# Side-chain changes in a nanobody against a tail assembly chaperone

The target was a tail assembly chaperone: MDILVGIKGNTFKMVFNLKVFRTLGKVWNLPSLPEVMERVSLIENIESGSFEVYEVLYDLIFQAIDCCPGNQIKISKEEIENLEISELMELAQGMTEGITASFPDSKTEEDTEKKITAPEN

The starting nanobody, numbered sequentially along its chain, was: QLQLVESGGGLVQAGGSLRLSCTASGRPLKMGWFRQGPGKEREFVALIISIDGSTYYADSVKGRFTISRDNAKNTLYLQMNSLKSEDTAVYYCAASRVLTSSPEDFYYWGKGTRVTVSS

Predicted structure:
């Protein structure tokens, strides 16, 4: 799932693929995708003001941009750490949507009929 | 930090025209207009994507309203022609620095400018 973000007048593409999450596993010393994803999910609680959530968010933003080969301008971790709170909150919300879309059906209740329309009224 | 200031609202007779403006303090990747009529929920009107200039309109305003943006002035416009009484609403400017697969979701909102269309 690709997202575009504007940071300090530049446009960056973010990706949320296995390369990103595997790299985060190395950074956080977590040996499995489920453990990485559990830590990533903390960004859904950005409004709590938790410093741990901010640290997760900084790492995720950096890797989502850095792992994307199409970005022509590099961004440093320090530049990400200097983002305004409003920018971080907007990014957290947008990235939550992109990450959720990357794992649409982790369970297969009816393996064959996935993604058949389920909505109603 | 991204602040949105709308202007240009007012009283206009049916069949008339009005142009709304919205000045942004940053450089959003998308901007749009929403409106909320008396006793109604806020509804999408139009949006524009800054990267390629793509525009999208609600069916109720297609052919009558035109969204545009002056990138040098960081200003969004909504030209409203052939106004009808049902266009009476508070019009809100909206913006985001993030583009996702949900194009009608916006993070920043202005305070709104009132448009009243009289018979």
């Amino acid at each position: 799932m690709d997202i575009l973000v504007g940071i300090k007048g530049n446009t960056f593409k973010m990706v949320f693929n296995l390369k990103v999450f595997r790299t985060l596993g190395k950074v956080w010393n977590l040996p499995s995708l489920p453990e990485v994803m559990e830590r990533v999910s903390l960004i859904e609680n950005i409004e709590s003001g938790s410093f741990e959530v901010y640290e997760v968010l900084y790492d995720l933003i950096f890797q989502a941009i850095d792992c994307c080969p199409g970005n022509q301008i590099k961004i440093s971790k320090e530049e990400i750490e200097n983002l305004e709170i409003s920018e971080l909150m907007e990014l957290a919300q947008g990235m939550t949507e992109g990450i959720t879309a990357s794992f649409p059906d982790s369970k297969t209740e009816e393996d064959t009929e996935k993604k058949i329309t389920a909505p109603e009224n | 930090q991204l602040q949105l200031v709308e202007s240009g609202g007012g009283l206009v007779q049916a069949g008339g025209s009005l142009r709304l403006s919205c000045t942004a303090s940053g450089r959003p990747l998308k901007m749009g207009w929403f409106r909320q009529g008396p006793g109604k929920e806020r509804e999408f009107v139009a949006l524009i994507i800054s990267i390629d200039g793509s525009t999208y309109y609600a069916d109720s305003v297609k052919g009558r309203f035109t969204i545009s943006r002056d990138n040098a002035k960081n200003t969004l416009y909504l030209q409203m022609n052939s106004l009808k009484s049902e266009d009476t609403a508070v019009y809100y400017c909206a913006a985001s620095r993030v583009l996702t697969s949900s194009p009608e979701d916006f993070y920043y909102w202005g305070k709104g400018t009132r448009v009243t269309v009289s018979s």

All structures and shifts in binding came from a computational model, and none was measured.

## Isoleucine in place of Leu29, aspartate in place of Glu104

Versus the parent sequence, the variant with isoleucine in place of Leu29 and aspartate in place of Glu104 was predicted to bind far worse. Leu29 had rested on the target's Leu4, Val5 and Gly6 strand, whereas Glu104 had no steady partner. The variant could not be placed reliably. I suspect the branched isoleucine fitted poorly, but the changes were not separated.

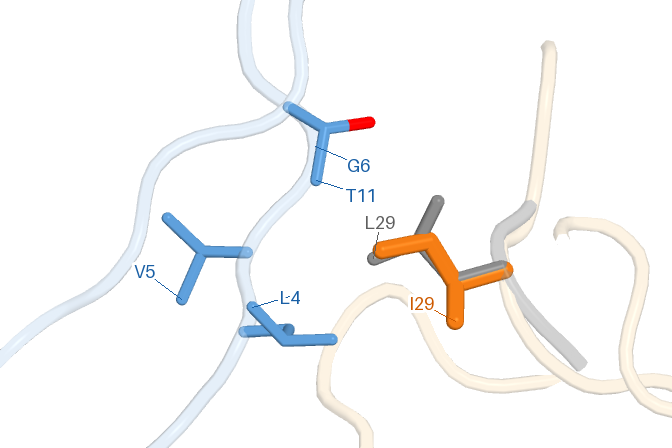
Isoleucine in place of Leu29, overlaid on the parent's pose, with the old side chain gray, the new one orange and target Leu4, Val5, Gly6 and Thr11 blue. Dashes in these pictures mark polar contacts in a single prediction; the text goes by what most predictions agree on, which may be fewer bonds.

## Glycine in place of Ser102

With the parent sequence as the baseline, glycine in place of Ser102 lowered predicted affinity. The serine had only grazed the target's Glu97, and the variant's position was uncertain. So faint a contact explains little, though glycine may have loosened the loop.

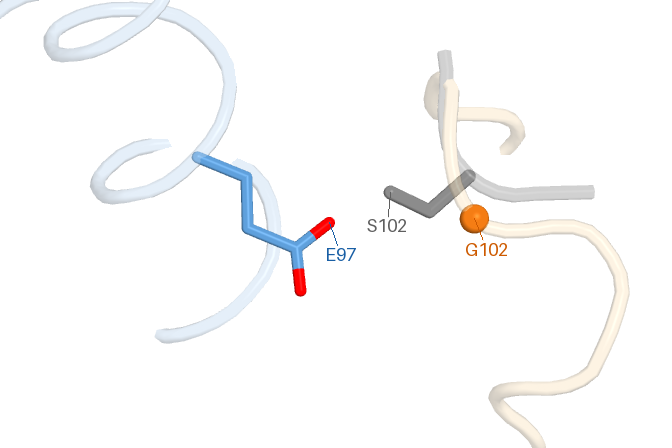
Glycine in place of Ser102, with target Glu97.

## Lysine in place of Ser96, phenylalanine in place of Val98

For modelled binding, lysine in place of Ser96 with phenylalanine in place of Val98 was severely detrimental. Val98 had nestled among the target's Val5, Glu90 and Leu91, between strand and helix, while Ser96 just brushed Glu90. No convincing complex emerged. A rigid ring may have crowded that space, although the lysine could also have been responsible.

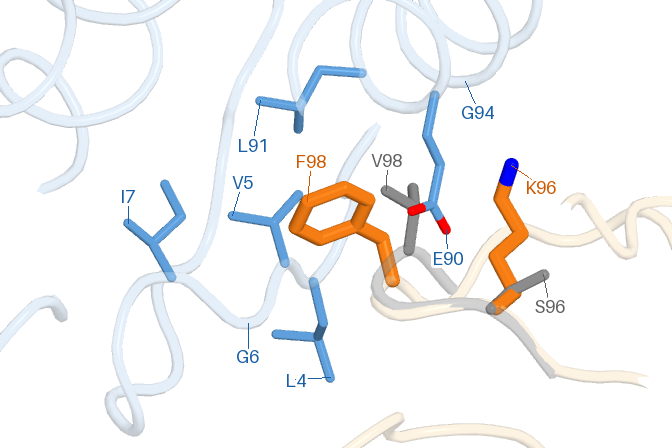
Lysine in place of Ser96 and phenylalanine in place of Val98, overlaid on the parent's pose, with target Val5, Glu90 and Leu91.

## Leucine in place of Val98, valine in place of Leu99

The binder bearing leucine in place of Val98 and valine in place of Leu99 was predicted to stick about as well as the parent sequence. Leu98 kept valine's partners, and Val99 still lay against the target's Leu4, preserving a hydrogen bond between their backbones. The binder's Ile51 gained contact with target Leu4 and Thr11, without evident net benefit. Neither change was kept.

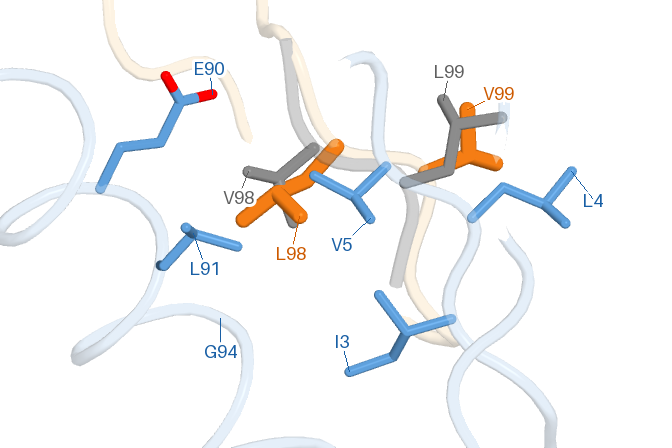
Leucine in place of Val98 and valine in place of Leu99, with the parent overlaid on the new pose beside target Leu4, Val5, Glu90 and Leu91.

## Leucine in place of Val98

On its own, leucine in place of Val98 made computed binding essentially no different, and it was not retained. It met the same target residues, Val5, Glu90 and Leu91, while the binder's Ser96 picked up a hydrogen bond to Glu90. The site apparently had room for a slightly longer aliphatic chain.

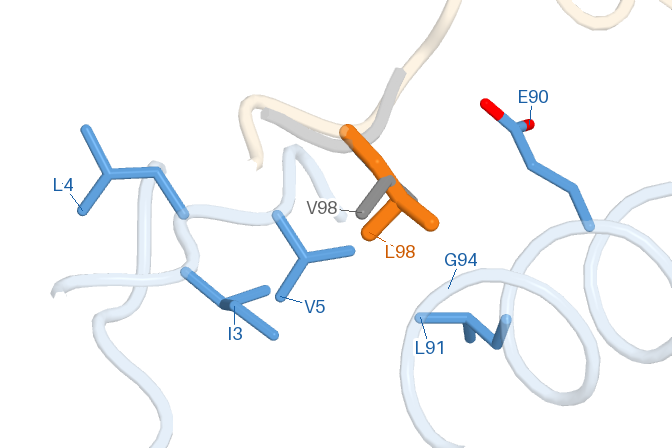
Leucine in place of Val98, with target Val5, Glu90, Leu91 and Gly94.

## Isoleucine in place of Val98, asparagine in place of Asp105

Versus the parent sequence, the variant with isoleucine in place of Val98 and asparagine in place of Asp105 was expected to bind worse. Asp105 had sat near the target's Glu97, so removing its charge might have eased repulsion, and isoleucine preserved valine's hydrophobic character. Yet the variant had no dependable placement, and the old contacts do not explain the loss.

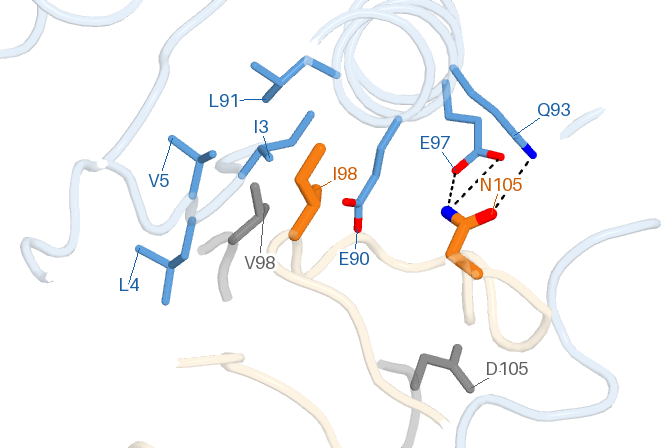
Isoleucine in place of Val98 and asparagine in place of Asp105, with target Val5, Glu90, Leu91 and Glu97.

## Arginine in place of Tyr107

With the parent sequence as the baseline, arginine in place of Tyr107 sharply lowered predicted affinity. The tyrosine had lain across Met89, Glu90 and Gln93 on the target's helix, and without it the docking was uncertain. Despite the nearby acid, a flexible cation was apparently a poor substitute for an aromatic face.

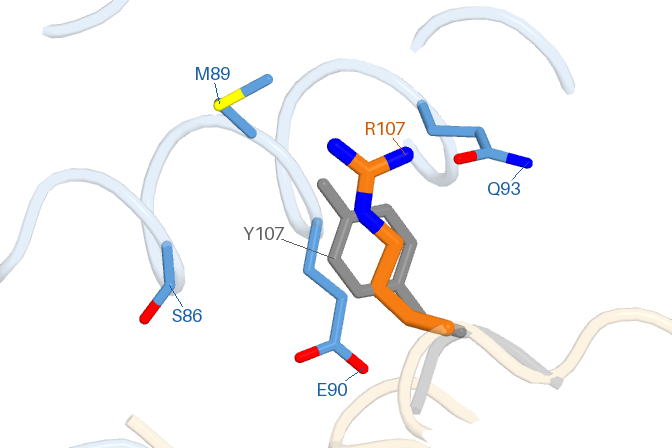
Arginine in place of Tyr107, overlaid on the parent's pose, with target Met89, Glu90 and Gln93.

## Lysine in place of Arg97, asparagine in place of Val98

For predicted binding, lysine in place of Arg97 with asparagine in place of Val98 was highly detrimental. Arg97 had leaned on the target's Glu87, formed a salt bridge with Glu90 and paired its backbone with Gly6. The variant's contacts could not be trusted. Since lysine kept the charge, a polar amide in valine's largely hydrophobic niche seems the likelier cause, though neither change was tested alone.

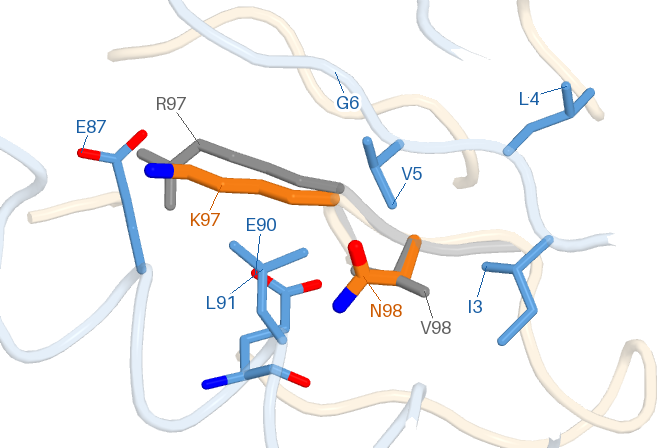
Lysine in place of Arg97 and asparagine in place of Val98, overlaid on the parent's pose, with target Val5, Gly6, Glu87, Glu90 and Leu91.

## Threonine in place of Arg97

Threonine in place of Arg97 made predicted binding stronger. The backbone hydrogen bonds to the target's Gly6 and Glu90 survived, the packing against Glu87 went, and a hydroxyl hydrogen bond to Glu90 replaced the salt bridge. Positive charge was apparently dispensable here, perhaps because ordering a long arginine cost more than it returned. This variant became the parent sequence.

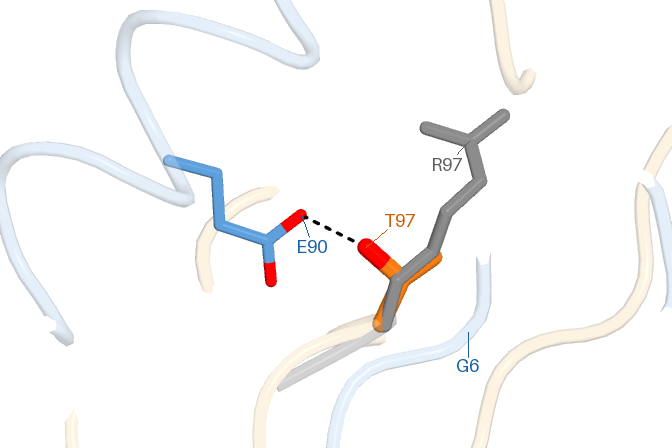
Threonine in place of Arg97, with the old binder overlaid on the new pose beside target Gly6 and Glu90.

## Glutamate in place of Tyr107

The binder bearing glutamate in place of Tyr107 was predicted to stick far worse than the parent sequence. The ring had covered the target's Met89 and Glu90, and the variant found no reliable orientation. Repulsion from Glu90 may have contributed, but as arginine had also fared badly, lost aromatic packing is the simpler reading.

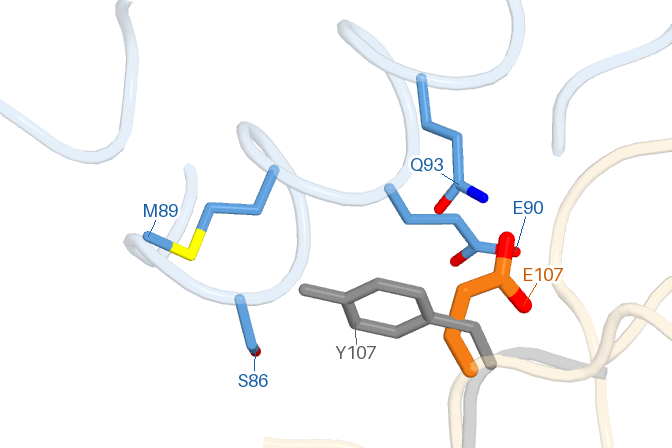
Glutamate in place of Tyr107, overlaid on the parent's pose, with target Met89, Glu90 and Gln93.

## Arginine in place of Ser101

Versus the parent sequence, the variant with arginine in place of Ser101 was predicted to bind about equally well. Serine had skimmed the target's Met1 and Glu97, and arginine added only a glancing touch on target Ala101. It formed no salt bridge, which may explain the indifference, and it was not carried forward.

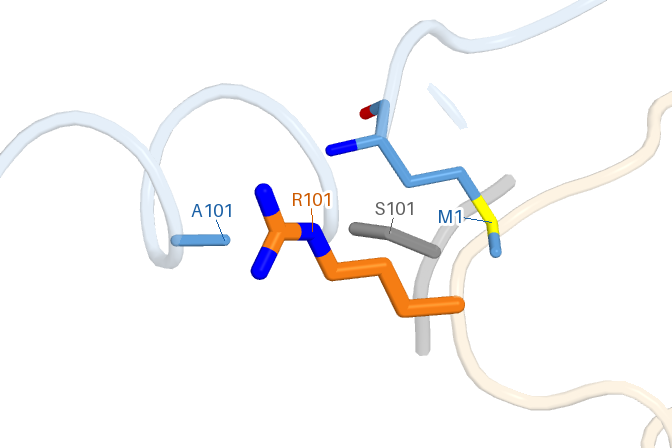
Arginine in place of Ser101, with the parent overlaid on the new pose beside target Met1 and Ala101.

## Tyrosine in place of Leu29, glutamine in place of Pro103

Relative to the parent sequence, tyrosine in place of Leu29 with glutamine in place of Pro103 greatly lowered computed affinity. Leu29 had covered the target's strand from Leu4 to Gly6, while Pro103 made no lasting contact. The new complex was poorly defined. Tyrosine may have been too bulky, though an effect of glutamine on the loop cannot be excluded.

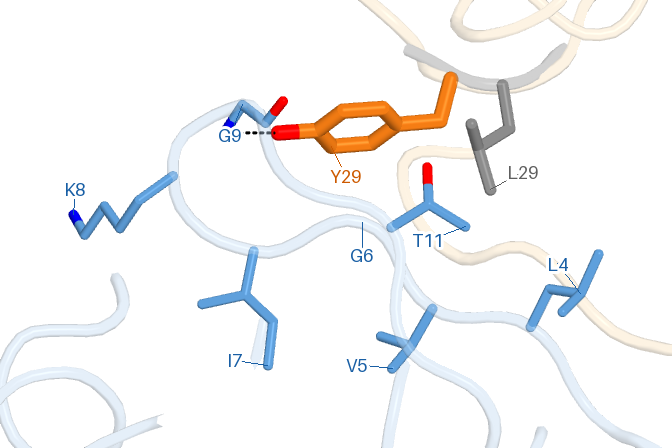
Tyrosine in place of Leu29, with target Leu4, Val5, Gly6 and Thr11.

## Methionine in place of Val98

For predicted binding, methionine in place of Val98 was beneficial. It kept the contacts with the target's Val5, Glu90 and Leu91 and extended to Gly94. Glycine leaves a hollow on a helix surface, and the slender, unbranched methionine probably reached space that valine and leucine could not. Met98 joined Thr97 in the parent sequence.

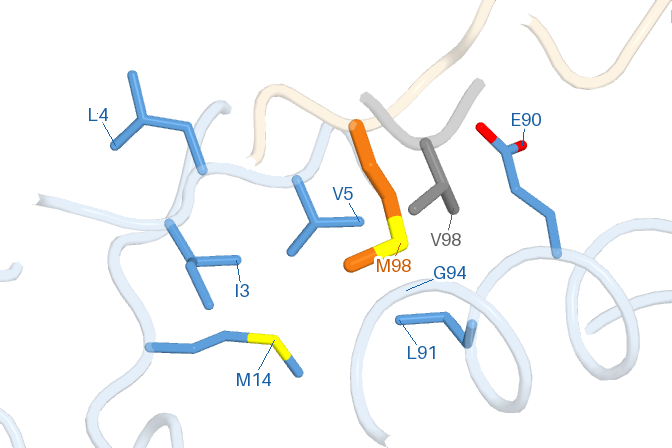
Methionine in place of Val98, with target Val5, Met14, Glu90, Leu91 and Gly94.

## Tyrosine in place of Leu99

The binder bearing tyrosine in place of Leu99 was expected to stick much worse than the parent sequence. Tyrosine retained both the backbone pairing and the packing with the target's Leu4, but the nanobody shifted. Its Thr100 lost the hydrogen bond to target Glu97, and its Leu29 came against target Thr11. Accommodating the ring probably disturbed the wider fit.

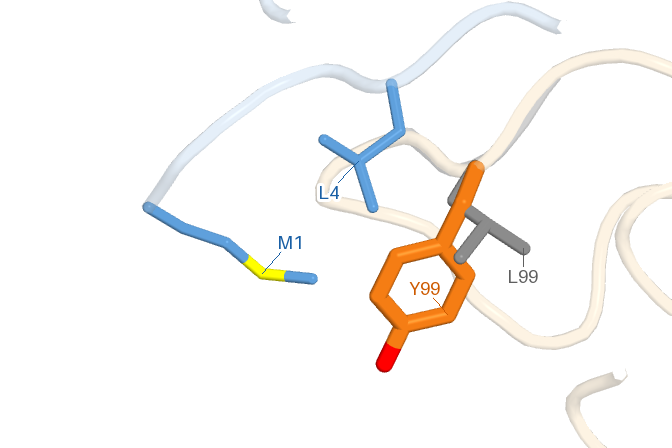
Tyrosine in place of Leu99, with target Met1 and Leu4.

## Tyrosine in place of Thr97

Tyrosine in place of Thr97 made modelled binding stronger. The backbone bonds to the target's Gly6 and Glu90 persisted, while the side chain left Glu90 to rest on Glu87. The binder's Tyr108 also traded its hydrogen bond and packing from Glu90 to target Ser86. Arginine had reached Glu87 too, so the gain may reflect a stiffer side chain or the rearranged Tyr108. Tyr97 was carried forward.

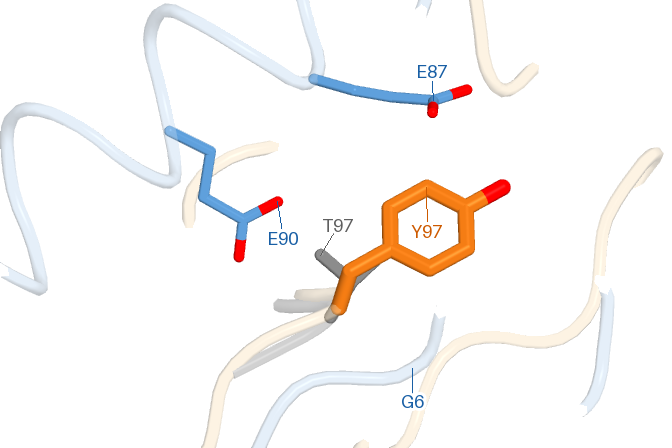
Tyrosine in place of Thr97, with target Gly6, Glu87 and Glu90.

## Leucine in place of Pro103, phenylalanine in place of Tyr107

Versus the parent sequence, the variant with leucine in place of Pro103 and phenylalanine in place of Tyr107 was predicted to bind better. Phe107 covered the target's Met89 and Glu90 as tyrosine had, suggesting that the hydroxyl was unnecessary. Position 103 still had no steady partner, and the binder's Thr100 gained packing against target Glu97. Both changes were kept, and neither can be credited alone.

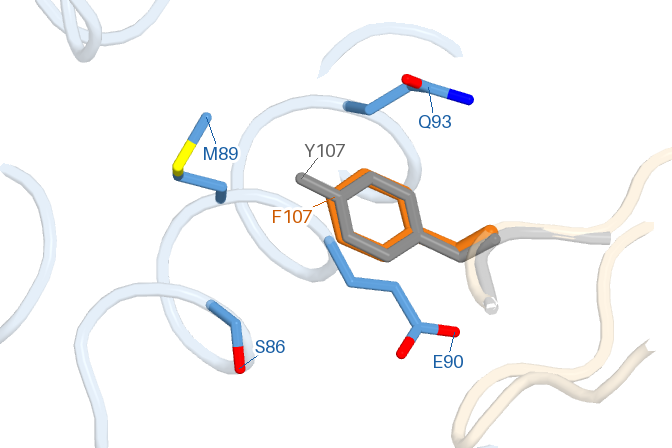
Phenylalanine in place of Tyr107, with target Ser86, Met89, Glu90 and Gln93.

## What the predictions favored

The best design carried Tyr97, Met98, Leu103 and Phe107, and was predicted to bind far better than the start: QLQLVESGGGLVQAGGSLRLSCTASGRPLKMGWFRQGPGKEREFVALIISIDGSTYYADSVKGRFTISRDNAKNTLYLQMNSLKSEDTAVYYCAASYMLTSSLEDFFYWGKGTRVTVSS

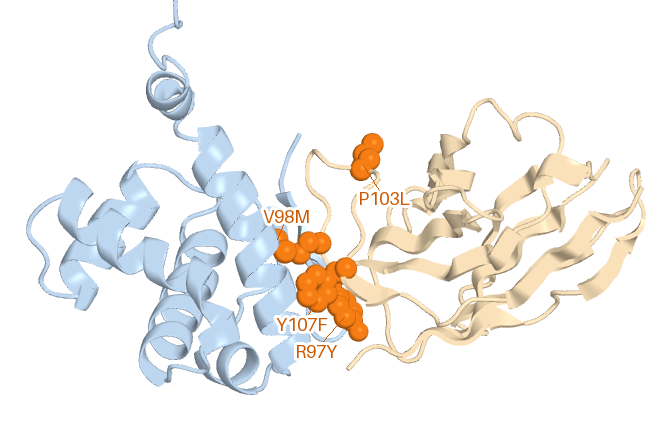
The whole final complex, with the target pale blue, the binder pale orange and side chains differing from the start as orange spheres.

The predictions favored a binder loop that engaged the target's strand and helix together. Binder positions 97 and 99 paired their backbones with target Gly6 and Leu4. Tyrosine did best at 97 and flexible, hydrophobic methionine at 98, while modest aliphatic side chains suited 99 and leucine suited 29. Along the helix, the models preferred an aromatic ring at 107 over target Met89 and Glu90. Binder Tyr108 lay against target Ser86, and the hydroxyls of binder Thr100, Ser101 and Ser102 bonded to target Glu97.

The clearest things to avoid were either charge at binder position 107, tyrosine at 99 and glycine at 102. Replacing Leu29, or putting an aromatic or polar residue at 98, also looked unfavorable, though only in paired changes. Acidic as this surface was, the predictions rewarded well-fitted neutral side chains over added positive charge.